Student: The target is the MJ1316 RNA cyclic group end recognition domain-containing protein: MARKKLTSREAYNRILWDKRLDRGAFTLGISDRHAGIEEMHFLDWNPCGDIPWHRIVWIKCGPTIVWARDQEEDALDSGRLPVRAWLEYPG

The starting antibody Fv, with heavy (H:) and light (L:) chains each numbered sequentially, is: VH: EVQLQQSGAELVKPGASVKLSCKASGYTSTSYLMHWVKQRPGRGLEWIGRINSYDDYIKYNLKFKSKATLTVDKPSSTAYMQLSSLTSEDSAVYYCARRDHTYSGDFMYWGQGTTLTVSS VL: QAVVTQESALTTSPGETVTLTCRSSTGAVTIIHLPNWVQEKPRHLFTGLIGGFSSRFPGVPARFSGSLIGNKAALTITGAQTEDEAIYFCALLINGNRVFGGGTKLTVL

In silico complex, binder last:
């Protein structure tokens, strides 16, 4: 049975509300019609802002993609995140 | 209807510290971002940093990271900025500017400003 | 290090349409720069006009509009009024910092 793919909003909220994660370790890939994909720091995103949620195409921790719109699996859902993502490493 | 009331003017000596306040009234939101901005004559506006009232996250402009300390007191709806090791370069008008999390922009409401004069 | 550049001064007349621009030294201004527009009137009276690049804040007159034009953020005043005489600042989010432009002094004669 296939698992439901996280939306960008759901992926964002997983990071926002997990007290074990360092929100400062994440960046968002934002699609723009003219500039392609540009990066925004996780903490600069405004959930009620003018940028639609569908513009978020990936979330990275350092160089590692932890969620992407076009990936079936993601590290957020599995919990296998880079060590630098954690304030409190679950190991 | 929403008002940001800043603390009164300060005259302080070099080397001292000062704590400026910004109290919100006329609004019921408990989740907001508070920005602090410095204005010197002929120098325009400089962003100092921001603090999230709910998440305790702070982002500083690197220029001010060792100068300013931002805090909030949720029960009183008051944000604070402490400036340390004051010099004449810190003489300026300081503003708080607030965004409630339900709005799209950063600089929606502004306080009236606090004038800080650092003089020997 | 980013520099945000605005016209230093513009003059218009009541009823005219005027556009103020906001450019970044780092390249094109896009939606990720989250342009904000702020009005300063005499005695340091600051009022937010536009946030998020186009959203007017509550109570801001409809003659004020924000947009992205070419590689710049723009504030357009459609049918300028004498009370619009003020200094207008833009602020852009660049590399995690909010960077203000130098401000445009708008004179309405």
């Amino acid at each position: 049975m296939a698992r439901k793919k996280l939306t960008s909003r759901e992926a964002y909220n997983r990071i926002l509300w997990d007290k074990r994660l360092d929100r400062g370790a994440f960046t968002l890939g934002i699609s723009d019609r003219h500039a392609g994909i540009e990066e925004m720091h996780f903490l600069d995103w405004n959930p009620c802002g003018d940028i639609p949620w569908h513009r978020i195409v990936w979330i990275k921790c350092g160089p590692t993609i932890v969620w992407a719109r076009d990936q079936e699996e993601d590290a957020l859902d599995s919990g296998r995140l880079p060590v630098r993502a954690w304030l409190e490493y679950p190991g | 209807e929403v008002q940001l009331q800043q603390s009164g003017a300060e005259l302080v000596k070099p080397g001292a510290s000062v704590k400026l306040s910004c109290k919100a009234s006329g609004y019921t939101s408990t989740s907001y971002l508070m920005h602090w901005v410095k204005q010197r004559p002929g120098r325009g506006l400089e962003w100092i940093g921001r603090i999230n009232s709910y998440d305790d996250y702070i982002k500083y402009n690197l220029k001010f990271k060792s100068k300013a300390t931002l805090t909030v007191d949720k029960p009183s709806s008051t944000a604070y900025m402490q400036l340390s090791s004051l010099t004449s370069e810190d003489s300026a008008v300081y503003y708080c500017a607030r965004r409630d999390h339900t709005y799209s922009g950063d600089f929606m409401y502004w306080g009236q400003g606090t004038t800080l004069t650092v003089s020997s | 290090q980013a520099v945000v550049t605005q016209e230093s001064a513009l003059t218009t007349s009541p009823g005219e349409t005027v556009t103020l621009t906001c450019r970044s030294s780092t390249g094109a201004v896009t939606i990720i720069h989250l342009p904000n527009w702020v009005q300063e009137k005499p005695r340091h009276l600051f009022t937010g006009l536009i946030g998020g690049f186009s959203s007017r804040f509550p109570g801001v007159p409809a003659r004020f509009s924000g947009s992205l034009i070419g590689n710049k953020a723009a504030l357009t005043i459609t049918g300028a009024q004498t009370e619009d005489e003020a200094i207008y600042f833009c602020a852009l989010l660049i590399n995690g910092n909010r960077v203000f432009g130098g401000g445009t002094k708008l004179t309405v004669l």

Tutor: All structures here are computed, and every gain, loss or tie in binding is a prediction rather than a measurement.

Student: The first trial is H:Tyr57 to Glu, in CDR-H2. The tyrosine rests against the target's Arg23 and Leu43. How does it fare?

Tutor: It scores far below the starting design, which remains the template for further mutations. No reliable pose emerges. Glutamate might seem to suit an arginine, but it probably cannot replace the ring's broad nonpolar surface.

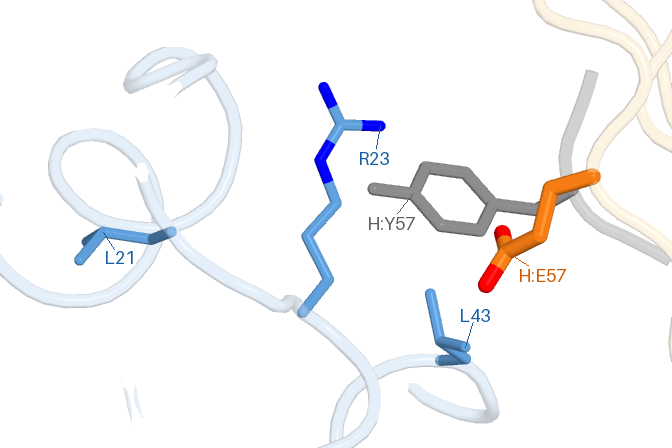
H:Tyr57 to Glu near target Leu21, Arg23 and Leu43, with the old side chain gray, the new one orange and target residues blue. Dashes in these pictures mark polar contacts in a single prediction; only those that persist from model to model count as bonds in the text.

Student: What about L:Leu34 to Met, where the CDR-L1 leucine touches the target's Met40 and Ile51?

Tutor: The calculation disfavors it. Both side chains are hydrophobic, and without a dependable pose the contacts offer no explanation.

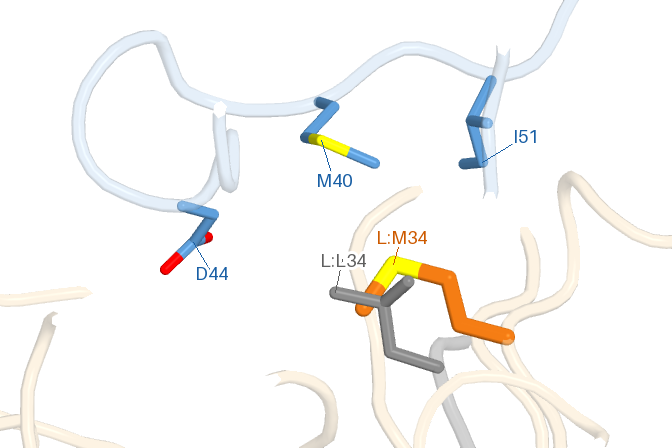
L:Leu34 to Met beside target Met40, Asp44 and Ile51.

Student: Next come H:Thr102 to Pro, L:Ser55 to Asn and L:Leu93 to Gln together. On the target, the threonine grazes Cys48, the serine hydrogen-bonds to Asp50, and the leucine lies against Asp44.

Tutor: This scores far below the template, again with an uncertain pose. Disturbed light-chain contacts could be responsible, but the trial cannot single out any mutation.

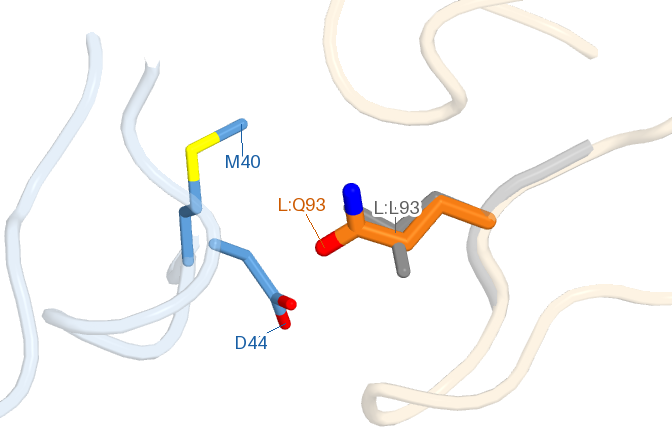
L:Leu93 to Gln near target Met40 and Asp44.

Student: Now H:Asn52 to Asp, H:Asp55 to Ser and L:Phe53 to Thr. The asparagine has no stable contact, the aspartate forms a salt bridge with target Arg23, and the phenylalanine leans on target Asp50.

Tutor: The calculation strongly favors this set, which becomes the template. H:Asp52 takes over the Arg23 salt bridge and touches target Leu43, while H:Ser55 only brushes both. H:Ser31 and H:Tyr54 also engage Arg23, and L:Thr53 makes a backbone hydrogen bond to Asp50, although CDR-L1 loses some contact. The negative charge may be better placed, but the credit belongs to the set.

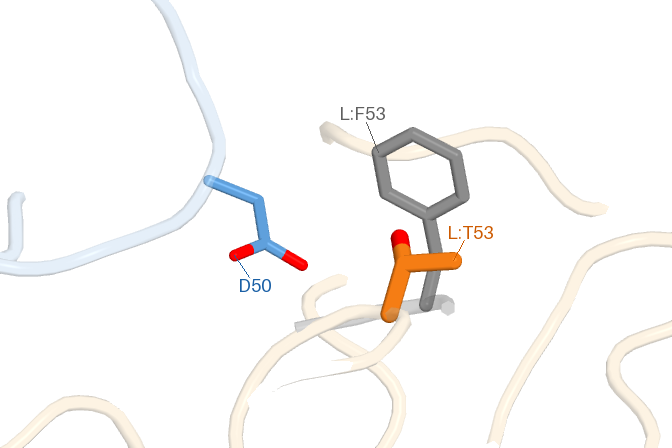
L:Phe53 to Thr beside target Asp50.

Student: And H:Tyr57 to Arg with H:Arg99 to Thr and L:Gly52 to Ser? On the target, the tyrosine now covers Gly24, His41 and Leu43, the arginine bonds to the Leu43 and Trp45 backbone and touches Asn46, and the glycine skims Asp50.

Tutor: That lands far below the template. The pose shifts, and H:Arg57 pairs with target Asp22, but H:Thr99 finds no lasting partner and L:Ser52 still only skims Asp50. The salt bridge from H:Asp52 to target Arg23 disappears too. One new ion pair apparently cannot cover these losses.

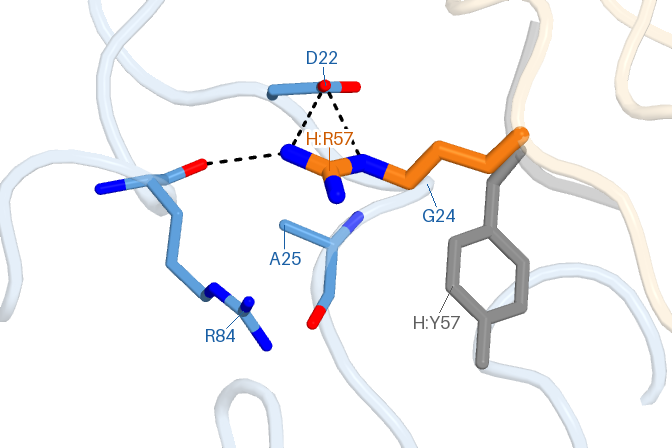
H:Tyr57 to Arg near target Asp22, Gly24, Ala25 and Arg84.

Student: What does L:Gly51 to Ser do? This framework glycine hardly reaches target Asp50.

Tutor: It scores above the template and is carried forward. The serine hydrogen-bonds to target Asn46, while H:Tyr103 loses its bond to that residue. H:Ser31 and H:His101 gain contact with target Trp17 and Leu16, respectively. A small hydroxyl plausibly suits the asparagine's polar groups without crowding them.

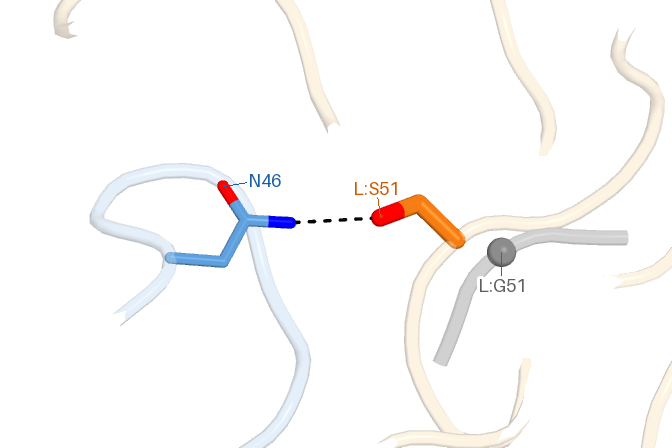
L:Gly51 to Ser beside target Asn46.

Student: Then H:Tyr103 to Phe, in CDR-H3, where the tyrosine just brushes target Cys48.

Tutor: The result is level with the template, so it is not kept. Phenylalanine makes the same faint contact, suggesting that the hydroxyl contributes little.

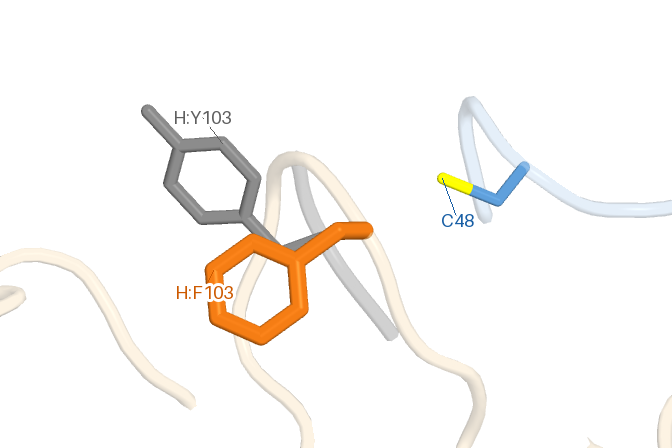
H:Tyr103 to Phe near target Cys48.

Student: How about H:Arg50 to Leu? The arginine has a salt bridge with target Asp44.

Tutor: The calculation finds little difference, and the arginine stays. Leucine scarcely reaches Asp44, but H:Lys59 forms a salt bridge there instead, and H:Leu33 meets target Leu43. A neighboring positive charge seems able to compensate.

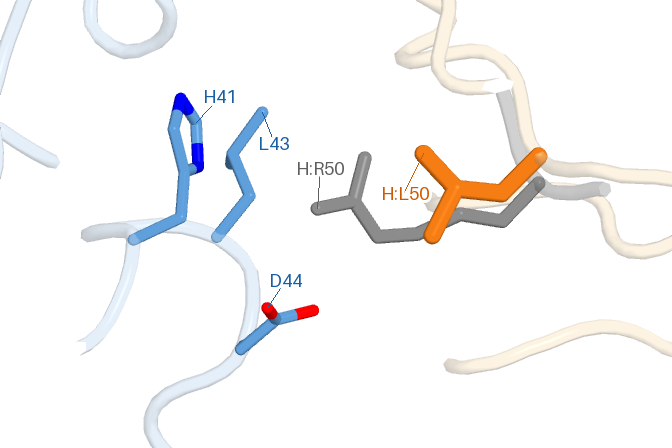
H:Arg50 to Leu near target His41, Leu43 and Asp44.

Student: Back at the tyrosine skimming target Cys48, what about H:Tyr103 to Gln?

Tutor: It ties with the template, which is retained. Glutamine only grazes the target's Asn46 and Cys48. Since both a nonpolar ring and an amide are tolerated, this side chain probably carries little of the interface.

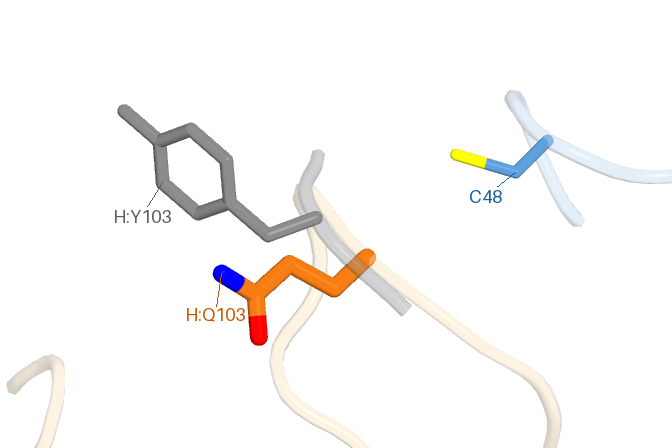
H:Tyr103 to Gln near target Cys48.

Student: L:Leu34 to Met comes up again on the current template. The leucine still touches target Met40 and Ile51.

Tutor: This time it scores about the same, and leucine stays. Methionine keeps those contacts and adds target Asn46. Its effect seems to depend on the surrounding design, though it brings no gain in either setting.

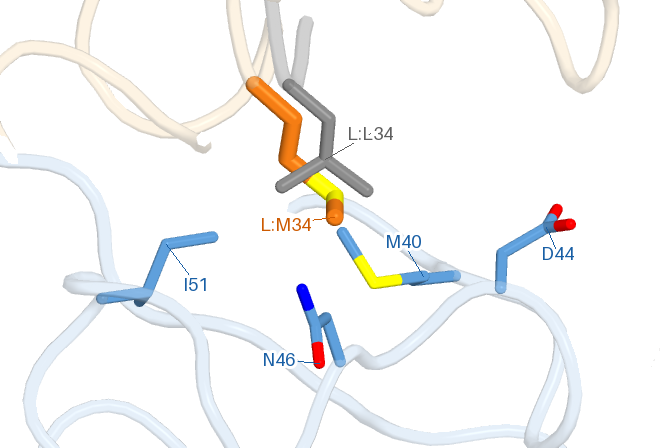
L:Leu34 to Met among target Met40, Asp44, Asn46 and Ile51.

Student: What happens with H:Gly105 to Leu, where the glycine has only a glancing contact with target Asn46?

Tutor: It is neither favored nor disfavored, and is left out. Leucine settles against target Cys48, but the bond from L:Ser51 to Asn46 and the contact of H:Ser31 with target Trp17 vanish. Gain and loss may cancel.

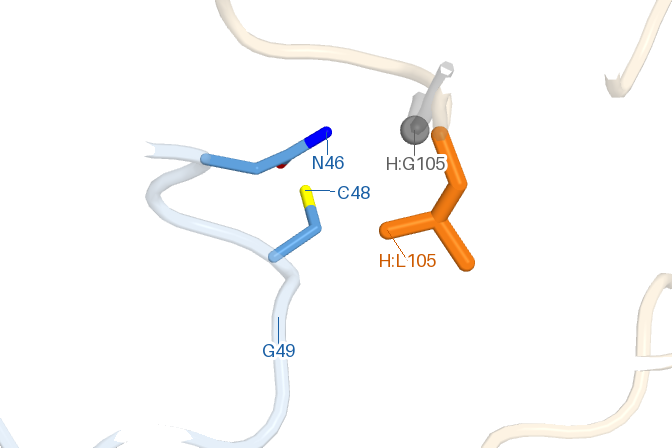
H:Gly105 to Leu near target Asn46, Cys48 and Gly49.

Student: And H:Arg99 to Lys? The arginine hydrogen-bonds to the target backbone at Leu43 and Trp45.

Tutor: It comes out even, leaving the template unchanged. Lysine preserves that bonding, presumably because it is also long and carries a positive tip suited to backbone carbonyls.

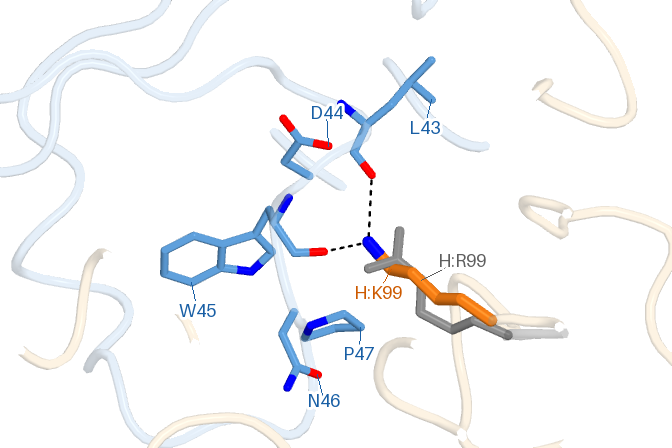
H:Arg99 to Lys beside target residues Leu43 through Pro47.

Student: The next trial combines H:Ser31 to Asp, H:Ser55 to Tyr and L:Leu34 to Tyr. On the target, H:Ser31 touches Trp17 and bonds to Arg23, H:Ser55 grazes Asp22, and the leucine contacts Met40 and Ile51.

Tutor: The combination is strongly disfavored. In a shifted pose, H:Asp31 has no steady partner and H:Tyr55 meets target Leu16 and Trp17. L:Tyr34 keeps the leucine's contacts and bonds to the target's Asn46 backbone. However, H:Asp52 loses target Arg23 and Leu43. The added bulk may displace the binder, though no mutation is isolated.

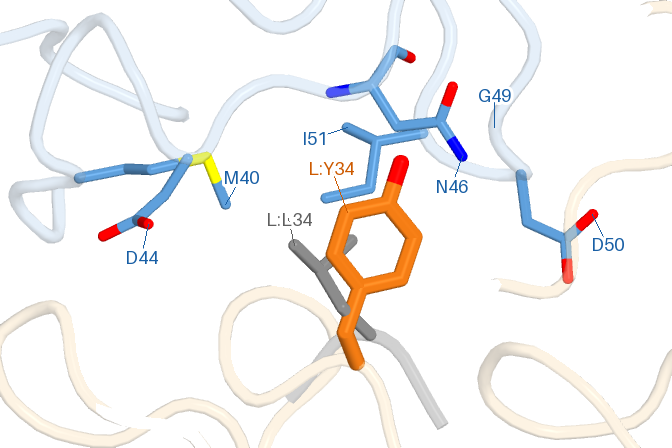
L:Leu34 to Tyr near target Met40, Asp44, Asn46, Asp50 and Ile51.

Student: What about H:Ser31 to Tyr alone, replacing that CDR-H1 serine by target Trp17 and Arg23?

Tutor: It scores below the template. The ring lies against both residues but gives up the hydrogen bond to Arg23, which seems worth more than the extra surface.

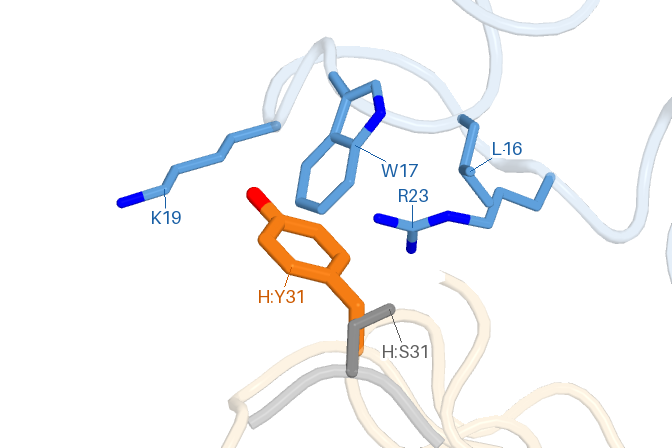
H:Ser31 to Tyr near target Leu16, Trp17, Lys19 and Arg23.

Student: Now H:Thr102 to Pro by itself. The threonine lightly touches target Trp17 and Cys48.

Tutor: The calculation favors it, making this the template. Proline sits against Trp17, and H:Leu33 and H:Arg50 gain contact with target Leu43, although some contacts elsewhere drop out. Proline rings stack well on aromatics, and this one may also stiffen CDR-H3. Its earlier appearance, with two other mutations on the starting design, gave no sign of this benefit.

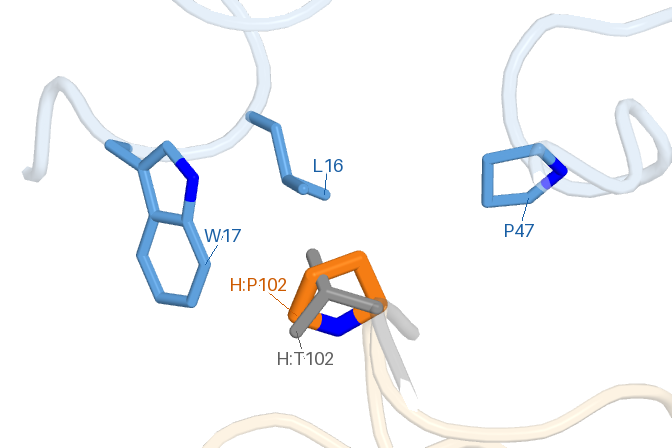
H:Thr102 to Pro near target Leu16, Trp17 and Pro47.

Student: How does H:Arg99 to Ile fare? The arginine now bonds to the target backbone at Trp45.

Tutor: It falls below the template. Isoleucine makes no stable contact, and L:Leu93 loses target Met40. Like threonine earlier, it probably lacks the reach and charged tip that arginine and lysine share.

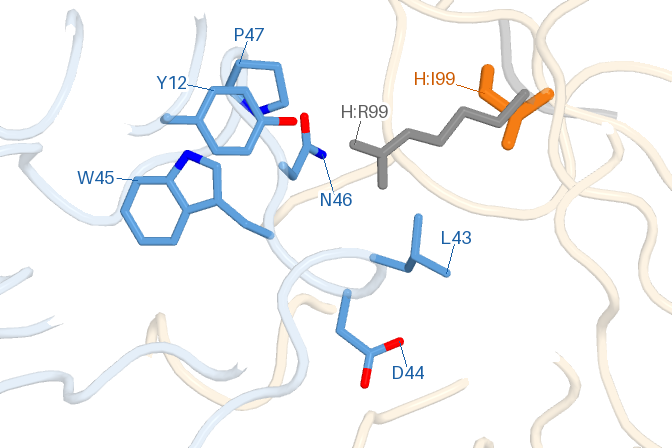
H:Arg99 to Ile near target Tyr12 and residues Leu43 through Pro47.

Student: And H:His101 to Tyr, where the histidine rests against target Leu16?

Tutor: The two score about equally, so histidine remains. Tyrosine keeps Leu16, reaches target Arg23 and bonds to the target's Leu43 backbone. These contacts do not explain why no gain follows.

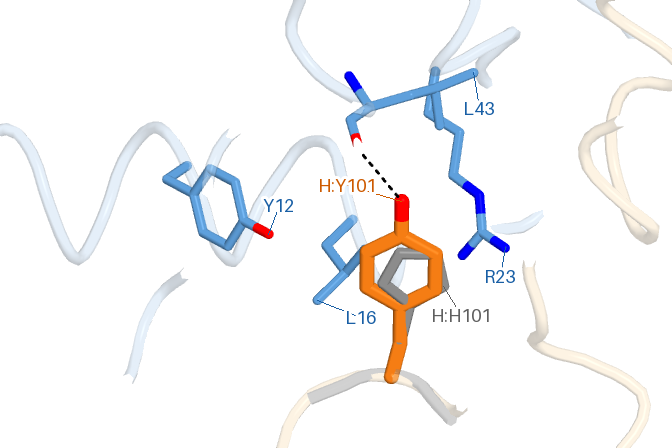
H:His101 to Tyr among target Tyr12, Leu16, Arg23 and Leu43.

Student: What about H:Ser55 to Gln? The serine only skirts the target's Asp22, Gly24 and Leu87.

Tutor: It scores far below the template. Glutamine finds no lasting partner, neighboring H:Tyr54 loses target Lys19 and Leu87, and H:Arg50 loses target Leu43. A small residue may let CDR-H2 seat properly, which also fits the trials that introduced serine and tyrosine here.

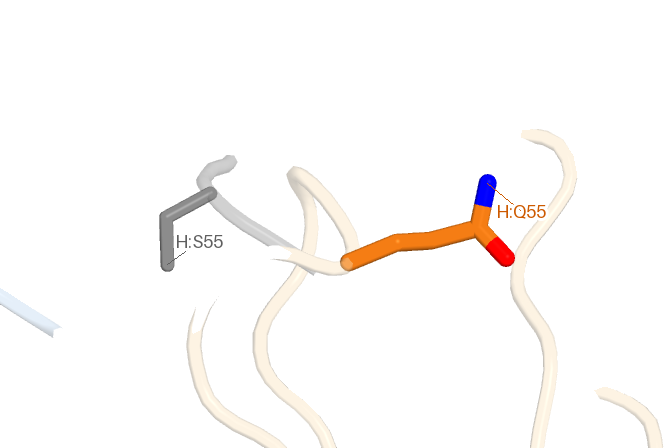
H:Ser55 to Gln, with no target residue close enough to be drawn.

Student: Which design is best overall?

Tutor: The one carrying H:Asn52 to Asp, H:Asp55 to Ser, H:Thr102 to Pro, L:Gly51 to Ser and L:Phe53 to Thr. It scores far above the start, with a confidently predicted interface: VH: EVQLQQSGAELVKPGASVKLSCKASGYTSTSYLMHWVKQRPGRGLEWIGRIDSYSDYIKYNLKFKSKATLTVDKPSSTAYMQLSSLTSEDSAVYYCARRDHPYSGDFMYWGQGTTLTVSS VL: QAVVTQESALTTSPGETVTLTCRSSTGAVTIIHLPNWVQEKPRHLFTGLISGTSSRFPGVPARFSGSLIGNKAALTITGAQTEDEAIYFCALLINGNRVFGGGTKLTVL

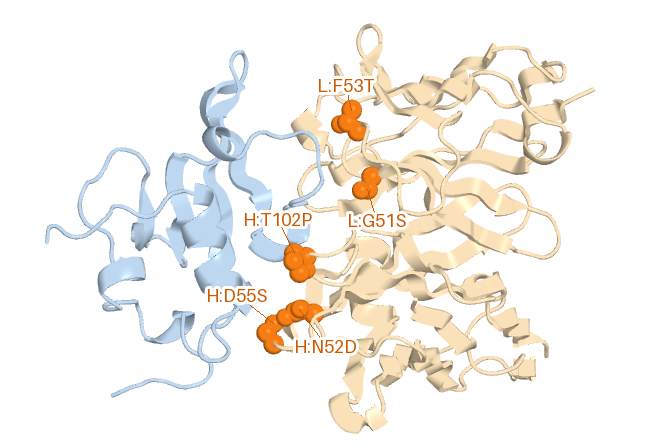
The final complex, with the target pale blue, the binder pale orange and side chains that differ from the start as orange spheres.

Student: So what does this target want from a binder?

Tutor: The predictions favor a polar grip on target Arg23, from an acid at H:52 and a small hydroxyl at H:31. Nearby, they favor tyrosine at H:57 over target Gly24, His41 and Leu43, a small residue at H:55, and proline at H:102 against target Trp17. The target backbone at Trp45 suits a long, positive side chain at H:99, while target Asp44 is met by H:Arg50 and L:Arg98, the former being replaceable.

On the light chain, the modelled interface uses hydrophobic L:Ile31, L:Ile32, L:Leu34 and L:Leu93 around target Ile30, Met40 and Ile51. Small hydroxyl residues at L:51 and L:53 through L:55 line the target loop from Asn46 to Asp50. H:101, H:103 and H:105 tolerate the substitutions tried.

The calculations argue against a charge at H:57, bulk at H:31 or H:55, a short uncharged residue at H:99, and new contacts that come at the cost of the grip on target Arg23.